# Mutating a nanobody against a Roadblock/LC7 domain-containing protein

The target is a Roadblock/LC7 domain-containing protein from Roseobacteraceae.

Target sequence: MTHDDLSRFRAGIGTCELLTLVDLSTGTVLMSDSDVHFGQERLDHLCDLARSVFTGDLAATGTAILAGPTGSRVFVQSPDDATEVLCGLFGPAADLGAACAAGAALFHRDRVA

Starting nanobody, numbered sequentially along the chain: EVQLVESGGGVVQPGGSLRLSCAASGFSLSTSLNYWYRQAAGIERELIASILSPTGVEYVDSVKGRFTISRDNSENTMYLQMNSLRAEDTGLYYCASEKLVALADLERAGNYWGQGTLVTVSS

Predicted complex (target, then binder):
């Protein structure tokens, strides 16, 4: 997974404001892409959130959504490494089904490569 | 289960103050976007304040300088301190938070609200 992969994802999924790959084992951002700079404090909060959203039945699916009135935050966990999570911020019009599928596909590229 | 319960509403005179609380359970407020909305009779709900972190606080112009949103992470409770209340502040006040759902449940996740607490500013 490269920064170009993140940029292409965001170009293909409308209203994606931020896409970031986080490592839950270290609590750090591995890479990110966005139109607007996100401060480290906001990125750290996103990491903490990614650690907490895969509870109960959601842990089995590897996909979790925080749906809100102004948009959604989407978390896709790597199928091969539970410590790697792709986190995206989306406006209210985004096709979140497509976003989850595209996010999972990014992890498949790494597995094949 | 995610629940939001507002409290602290009541009747106050113009110029008075009131503090609203929003207690959350089933999820941590400290790691999500949280909001206060209000709804006057016959009008759609309007966003009045939002908080993500101590530095990520926003207000609509009509309440800036009069209302303060805050959060107590140890009690998982959000507050709205309302000062210098006016008659036009009368309405039902709702807290809201992002709702954690699976993709399959997304179509049914549109209700992000507590039950509301009534604020009446009346001379």
């Amino acid at each position: 997974m490269t920064h170009d992969d993140l940029s292409r994802f965001r170009a293909g999924i409308g209203t994606c404001e931020l896409l970031t790959l986080v490592d839950l084992s270290t609590g750090t951002v591995l890479m990110s892409d966005s139109d607007v700079h996100f401060g480290q404090e906001r990125l750290d909060h996103l990491c903490d959130l990614a650690r907490s959203v895969f509870t109960g039945d959601l842990a089995a699916t590897g996909t979790a959504i925080l749906a809100g009135p102004t948009g959604s935050r989407v978390f896709v966990q790597s199928p091969d490494d539970a410590t790697e999570v792709l986190c995206g911020l989306f406006g209210p019009a985004a096709d979140l089904g497509a976003a989850c599928a595209a996010g999972a596909a990014l992890f498949h590229r790494d597995r094949v490569a | 289960e995610v629940q939001l319960v507002e409290s602290g509403g009541g009747v106050v005179q113009p110029g008075g103050s009131l503090r609203l609380s929003c207690a959350a359970s089933g999820f941590s407020l400290s790691t999500s976007l949280n909001y206060w909305y209000r709804q006057a009779a016959g009008i759609e709900r309007e966003l009045i304040a939002s908080i993500l972190s101590p530095t990520g606080v926003e207000y609509v112009d009509s309440v800036k300088g009069r209302f303060t949103i805050s959060r107590d992470n140890s009690e998982n409770t959000m507050y709205l301190q309302m000062n210098s209340l006016r008659a036009e502040d009368t309405g039902l006040y709702y807290c809201a938070s992002e709702k954690l759902v699976a993709l399959a449940d997304l179509e049914r996740a549109g209700n992000y609200w507590g039950q509301g607490t009534l604020v009446t500013v009346s001379s």

All the structures and binding effects described here are predicted by computation, and none has been measured.

1. The first candidate carries A102W in the binder's CDR3 loop, where Ala102 only grazes Leu58 of the target. It ranks lower than the starting design, which remains the parent sequence. The variant cannot be placed on the target with confidence, so its contacts are unknown. A plausible reading is that tryptophan's double ring needs more room than this position offers.

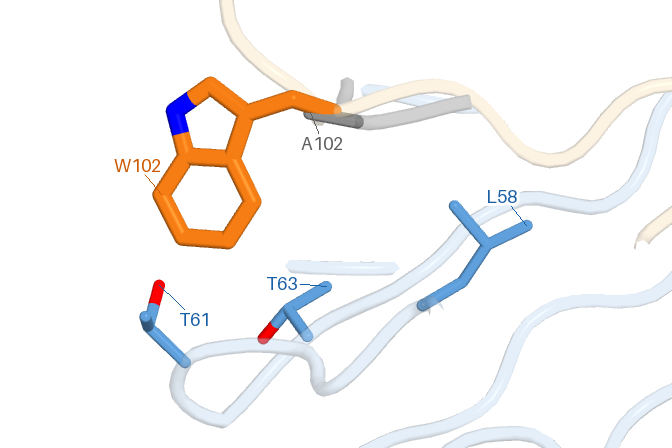
A102W beside target Leu58, Thr61 and Thr63, with the old side chain in gray, the new one in orange and target residues in blue. Throughout, dashed lines are the polar contacts of just the one model drawn; only those that persist from model to model count as bonds in the text.

2. L100D puts an aspartate in place of CDR3's Leu100, which nestles against target Val53, Leu58 and Leu66. Predicted binding is reduced, and leucine stays. No reliable arrangement of the complex emerges, but the chemistry suggests a cause. All three target side chains are hydrophobic, and a carboxylate among them would give up its surrounding water without receiving hydrogen bonds from them in return.

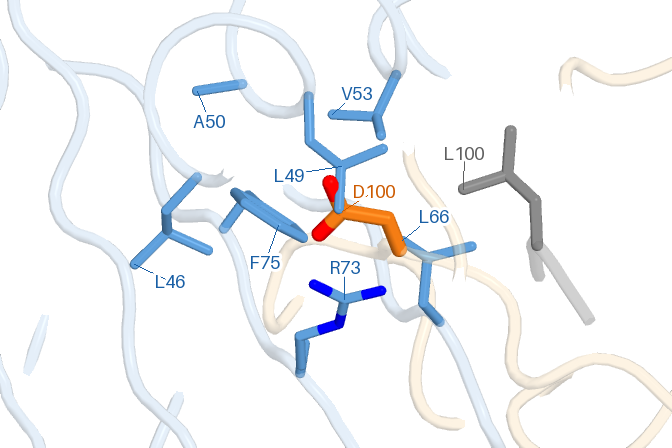
L100D laid onto the parent's pose, with nearby target residues including Val53, Leu66 and Arg73.

3. In CDR1, F27L swaps an aromatic ring for a smaller aliphatic side chain at a position with no lasting target contact. Predicted binding is essentially unchanged, so the mutation is not kept. The new leucine does not engage the target either, which probably explains the tie. Elsewhere, binder Leu52 comes against target Ser52 without evident benefit.

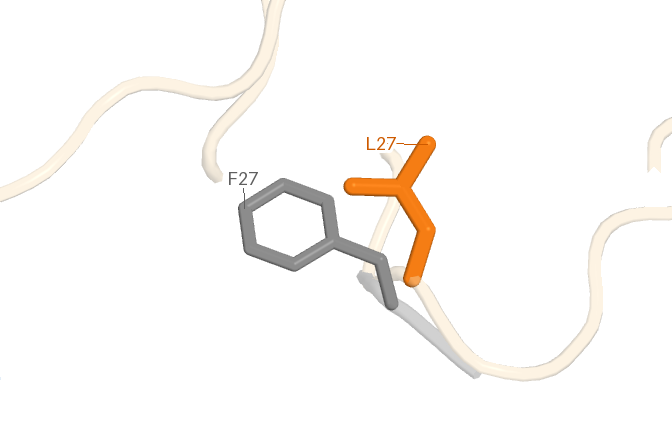
F27L with the parent laid onto the new pose and no target residue near enough to draw.

4. T55E adds a negative charge to CDR2, replacing a threonine that has no consistent partner on the target. This candidate ranks about level with the parent sequence, which is retained. The binder shifts its position, and its Leu52 again meets target Ser52, but Glu55 finds nothing to hold. The charge likely stays in water, where it makes little difference.

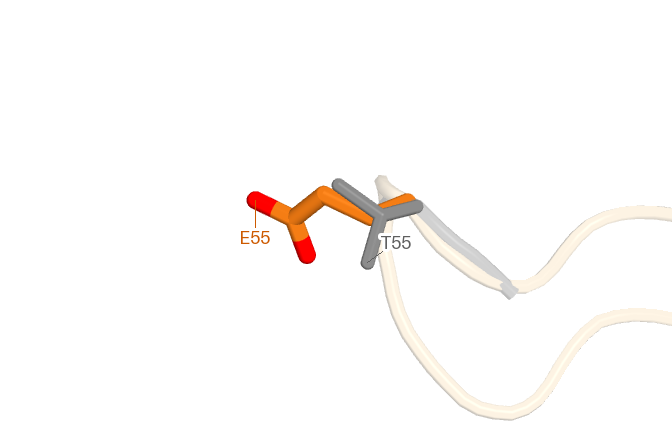
T55E with the parent laid onto the new pose and no target residue within drawing range.

5. G110P replaces a CDR3 glycine that makes no regular contact with the target. The mutation is predicted to weaken binding and is dropped. The modelled complex is too uncertain for contacts to explain why. Glycine allows backbone angles that proline's ring forbids, so the loop may need that freedom here to present its other residues.

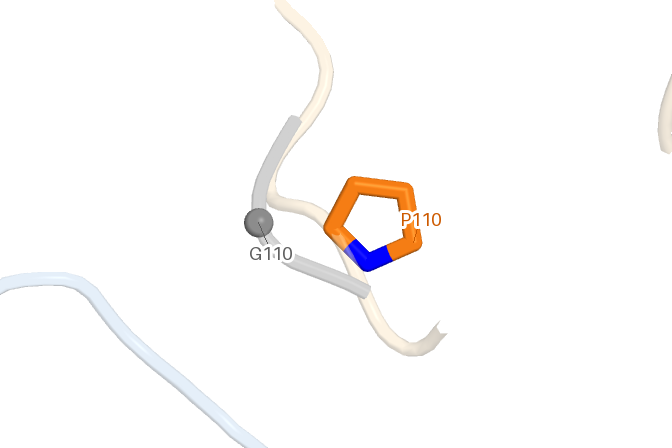
G110P, with no target residue close enough to be shown.

6. The next candidate has E58Y in CDR2, where the binder's Glu58 has no stable contact with the target. It ranks higher and becomes the parent sequence. Tyr58 lies against target His45 and forms a hydrogen bond to the backbone of target Glu41. Other binder residues join in: Leu33 meets target Leu49, Ser50 hydrogen-bonds to target His45, and Leu52 touches target Ser52. The aromatic ring probably gives the histidine a broad surface that glutamate cannot, helping this side of the nanobody settle onto the helical part of the site.

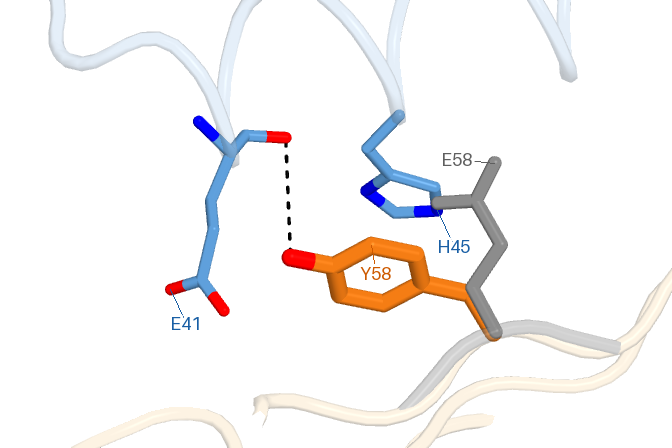
E58Y near target Glu41 and His45, with the previous binder laid onto the new pose.

7. E98W changes a CDR3 glutamate that runs along target Leu66, Ala67, Gly68 and Pro69, hydrogen-bonds to the Gly68 backbone and forms a salt bridge with target Arg73. Predicted binding is sharply reduced, and the parent sequence stands. There is no trustworthy placement for this variant. Tryptophan may simply be too large to lie so close to the target strand, although this mutation alone cannot separate added bulk from lost polar contacts.

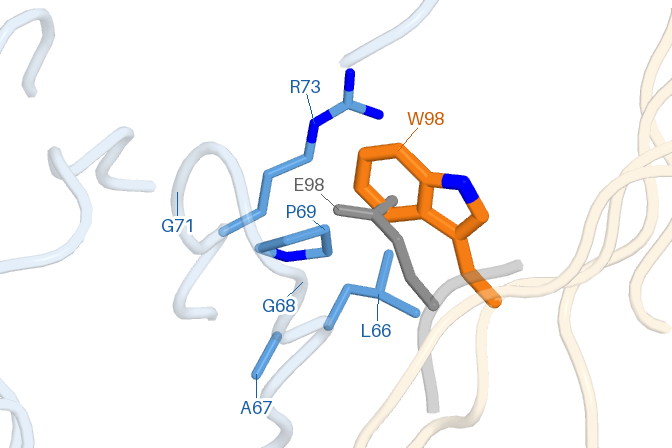
E98W alongside target Leu66, Ala67, Gly68, Pro69 and Arg73.

8. With L33M, a flexible methionine replaces the CDR1 leucine that touches target Leu49 and Leu66. The ranking hardly moves, and leucine is kept. Met33 reaches the same two residues, suggesting that either hydrophobic side chain can serve. Hydrogen bonds from binder Ser50 to target His45, and from binder Tyr58 and Asp61 to target Glu41, disappear at no clear cost, so they may contribute little.

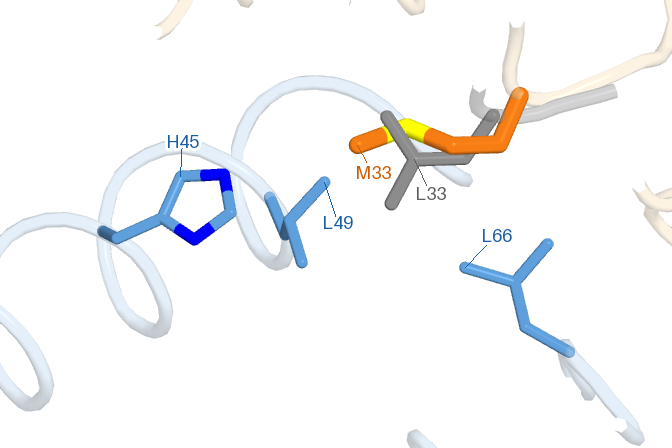
L33M with target His45, Leu49 and Leu66.

9. K99H alters a CDR3 lysine that only brushes target Ile65, Leu66 and Ala67. The candidate ranks worse and is set aside. His99 makes equally faint contact, while binder Leu52 moves from target Ser52 to His45, and binder Tyr58 and Asp61 lose their hydrogen bonds to target Glu41. Those bonds also vanish with L33M without a penalty, so the contacts do not clearly explain this result.

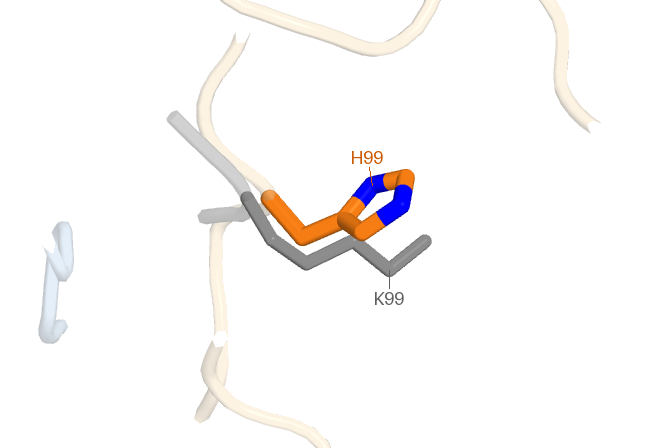
K99H, with no target residue near enough to appear.

10. G56A adds a methyl group to a CDR2 glycine that lacks any persistent target contact. Predicted binding is improved, and the mutation joins E58Y in the parent sequence. Ala56 now rests on target Asp48 and Leu49. Binder Leu52 also reaches Leu49, binder Ser53 hydrogen-bonds to target Ser52, and Lys64 in the nanobody framework forms a salt bridge with target Glu41. The hydrogen bonds lost with L33M are lost here too. The methyl likely fills a small gap against the helix, and alanine may also steady the loop.

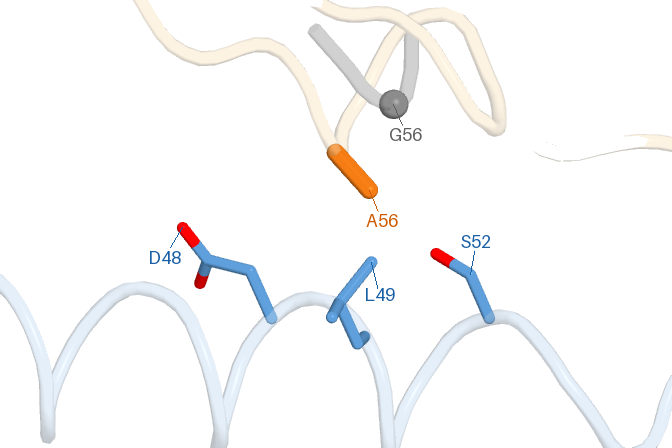
G56A next to target Asp48, Leu49 and Ser52.

11. L100F returns to the binder's Leu100, now surrounded by target Val53, Leu58, Ala64 and Leu66. This candidate ranks far lower than the parent sequence and is discarded. How it would sit on the target is unresolved. Because phenylalanine is also hydrophobic, the result suggests that shape matters as well: a wide, flat ring may not fit where a branched leucine does.

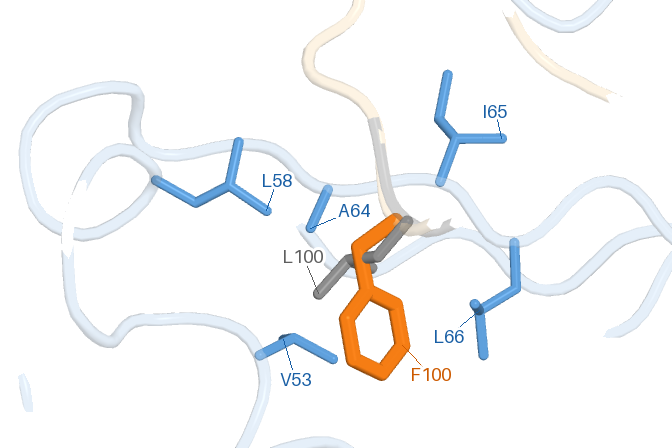
L100F among target Val53, Leu58, Ala64, Ile65 and Leu66.

12. L100M places an unbranched side chain of about leucine's size in the same cluster of target Val53, Leu58, Ala64 and Leu66. It is predicted to weaken binding greatly, so Leu100 stays. Met100 keeps the contacts with Val53 and Leu66 but loses those with Leu58 and Ala64. Together with the aspartate and phenylalanine results, this points to a pocket that suits both the nonpolar character and the forked shape of leucine.

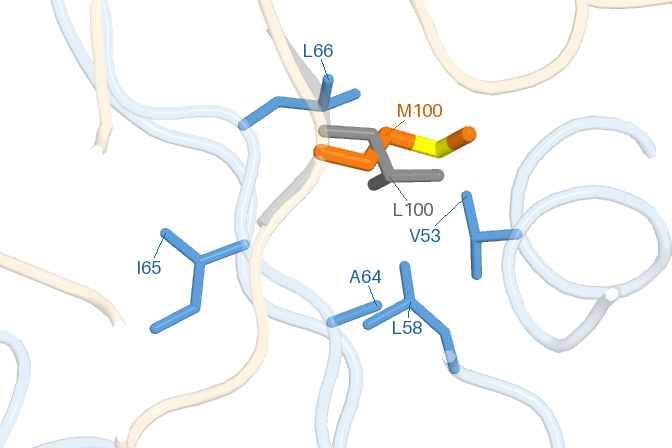
L100M among target Val53, Leu58, Ala64, Ile65 and Leu66.

13. V101Y enlarges a CDR3 valine whose backbone hydrogen-bonds to the backbone of target Ile65. The candidate ranks much worse, and valine is retained. The prediction gives no dependable binding geometry. Tyrosine could in principle make the same backbone bond, so the side chain is the likely cause. Compact, beta-branched valine suits an extended strand, whereas a long aromatic group may keep the two backbones from meeting.

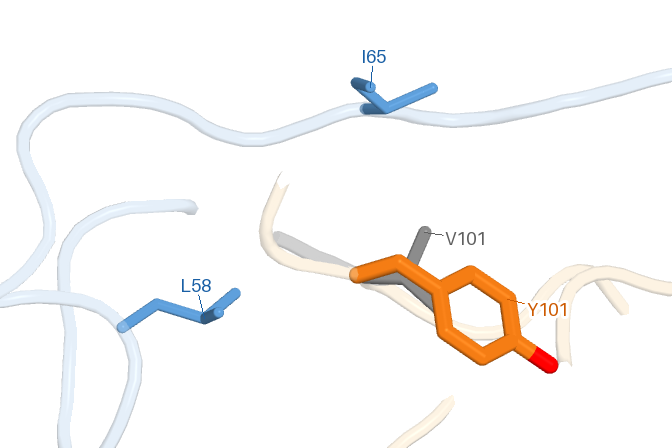
V101Y near target Leu58 and Ile65.

14. A102S adds a hydroxyl to the binder's Ala102, which in the current parent sequence leans on target Thr61. Predicted binding is about the same, and the mutation is not carried forward. Ser102 only skims target Thr63 and Ile65. Binder Thr31 and Leu52 gain contact with target Leu58, and binder Val101 with Ile65, while binder Leu103 loses its backbone hydrogen bond to Thr63 and its contact with Ile65. The gains and losses may roughly cancel.

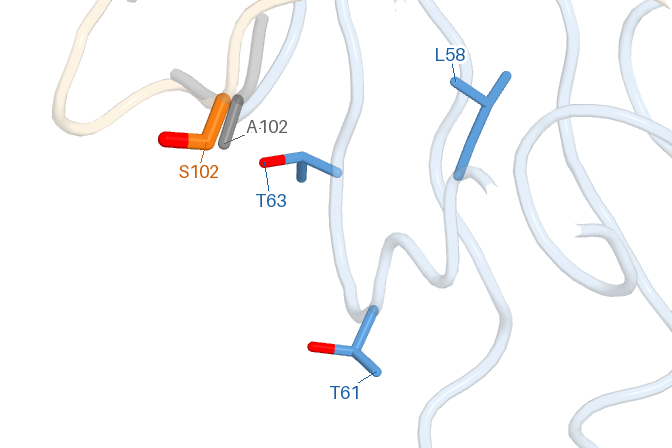
A102S beside target Leu58, Thr61 and Thr63.

15. A102P replaces the same alanine, resting on target Thr61, with proline. The mutation is predicted to strengthen binding and enters the parent sequence. Pro102 touches both Leu58 and Thr61 of the target, and the neighbouring binder Leu103 gains packing against target Thr63. Proline's small ring plausibly adds nonpolar surface that serine lacks, without tryptophan's bulk. It may also hold the backbone in a useful shape. The contrast with G110P shows how much proline's effect depends on its place in a loop.

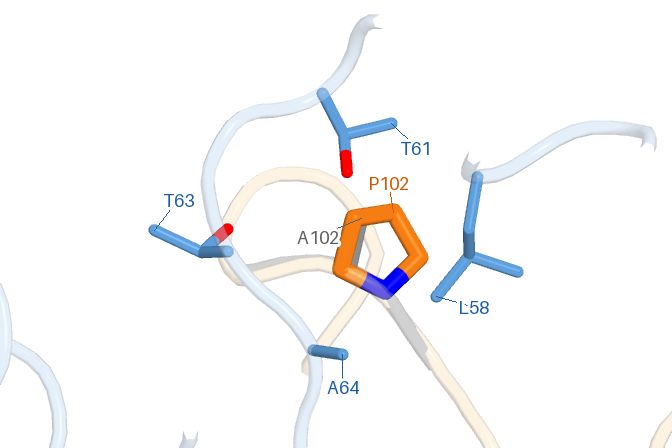
A102P beside target Leu58, Thr61, Thr63 and Ala64.

16. A56E puts a longer, charged side chain where CDR2's Ala56 meets target Asp48 and Leu49. Predicted binding is greatly reduced, and alanine remains. Glu56 instead contacts target His45 and forms a salt bridge with target Arg73. Meanwhile, binder Ser53 loses its hydrogen bond to target Ser52, binder Lys64 its salt bridge with target Glu41, and binder Leu103 its contact with target Gly97. Glutamate is probably too large for alanine's spot and may be repelled by Asp48, and the new salt bridge does not appear to repay the disruption.

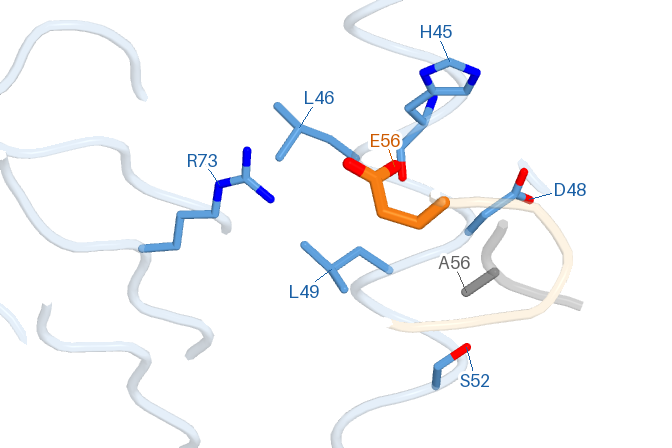
A56E with target residues including His45, Asp48, Leu49 and Arg73.

17. E98T shortens and neutralizes CDR3's Glu98, whose contact in this parent sequence is the salt bridge with target Arg73. The candidate ranks better and is adopted. Thr98 fits along target Leu66, Ala67 and Gly68, while binder Asn111 gains a hydrogen bond to the Ala67 backbone and a contact with Gly68. Besides the salt bridge, the binder gives up Tyr35's hydrogen bond to Arg73, Leu33's contact with target Leu49 and Leu100's with target Ala64. Read alongside E98W, this suggests that a compact fit against the strand matters more here than charge.

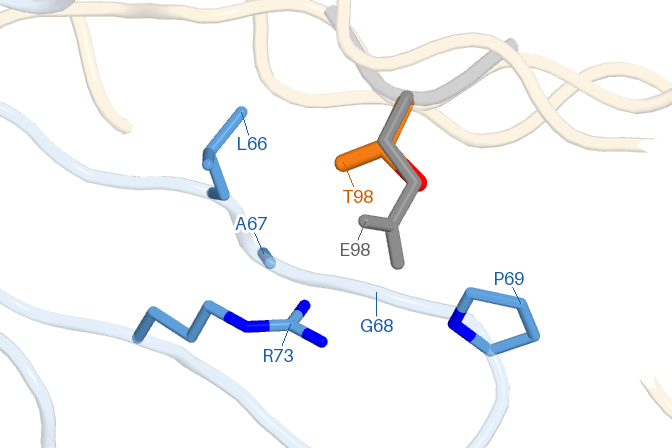
E98T alongside target Leu66, Ala67, Gly68, Pro69 and Arg73.

18. A109V enlarges a CDR3 alanine that makes only glancing contact with target Ala67. It ranks lower, leaving the parent sequence in place. Val109 does press against Ala67, binder Thr31 and Leu52 reach target Leu58, and binder Leu100 regains target Ala64. However, binder Pro102 comes away from target Leu58 and Thr61, and binder Leu103 no longer lies against target Thr63. The extra bulk may shift CDR3, trading more valuable contacts for less valuable ones.

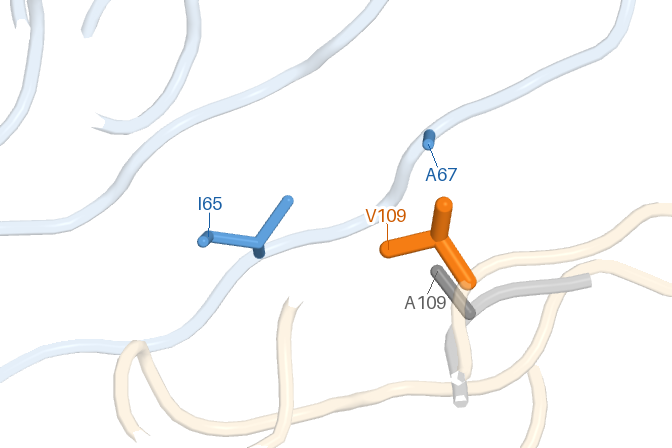
A109V near target Ile65 and Ala67.

The best design overall is candidate 17, which combines G56A, E58Y, E98T and A102P. It ranks far higher than the starting nanobody, and its interface is predicted with confidence.

Final sequence: EVQLVESGGGVVQPGGSLRLSCAASGFSLSTSLNYWYRQAAGIERELIASILSPTAVYYVDSVKGRFTISRDNSENTMYLQMNSLRAEDTGLYYCASTKLVPLADLERAGNYWGQGTLVTVSS

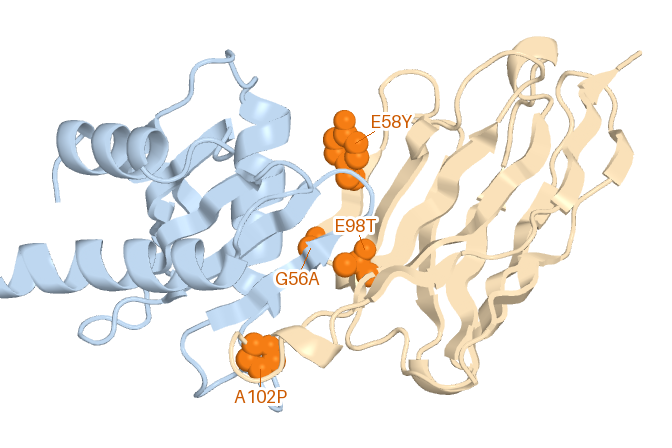
The whole final complex, with the target in pale blue, the binder in pale orange and the side chains changed by G56A, E58Y, E98T and A102P as orange spheres.

Against this target, the predictions favor a CDR3 that lies closely along the stretch from target Thr63 to Pro69. Leucine is preferred at binder position 100, facing target Val53, Leu58 and Leu66. A compact threonine suits position 98, valine at 101 pairs its backbone with target Ile65, and proline at 102 covers target Leu58 and Thr61. Binder Leu103 and Leu106 extend the hydrophobic contact over target Ile65, Leu96 and Cys100, and binder Asn111 bonds to the backbone of target Ala67, though no candidate tests these three positions.

On the helical side, the predictions favor a small alanine at binder position 56 against target Asp48 and Leu49, and an aromatic tyrosine at 58 against target His45. Either leucine or methionine serves at binder position 33, and the mutations tried at 27 and 55, which make no lasting target contact, change little.

They disfavor large aromatic side chains at binder positions 98, 100, 101 and 102, negative charge at 56 and 100, methionine at 100, histidine at 99, valine at 109 and proline at 110. Overall, predicted binding appears to depend more on side chains that fit the available space than on any single salt bridge.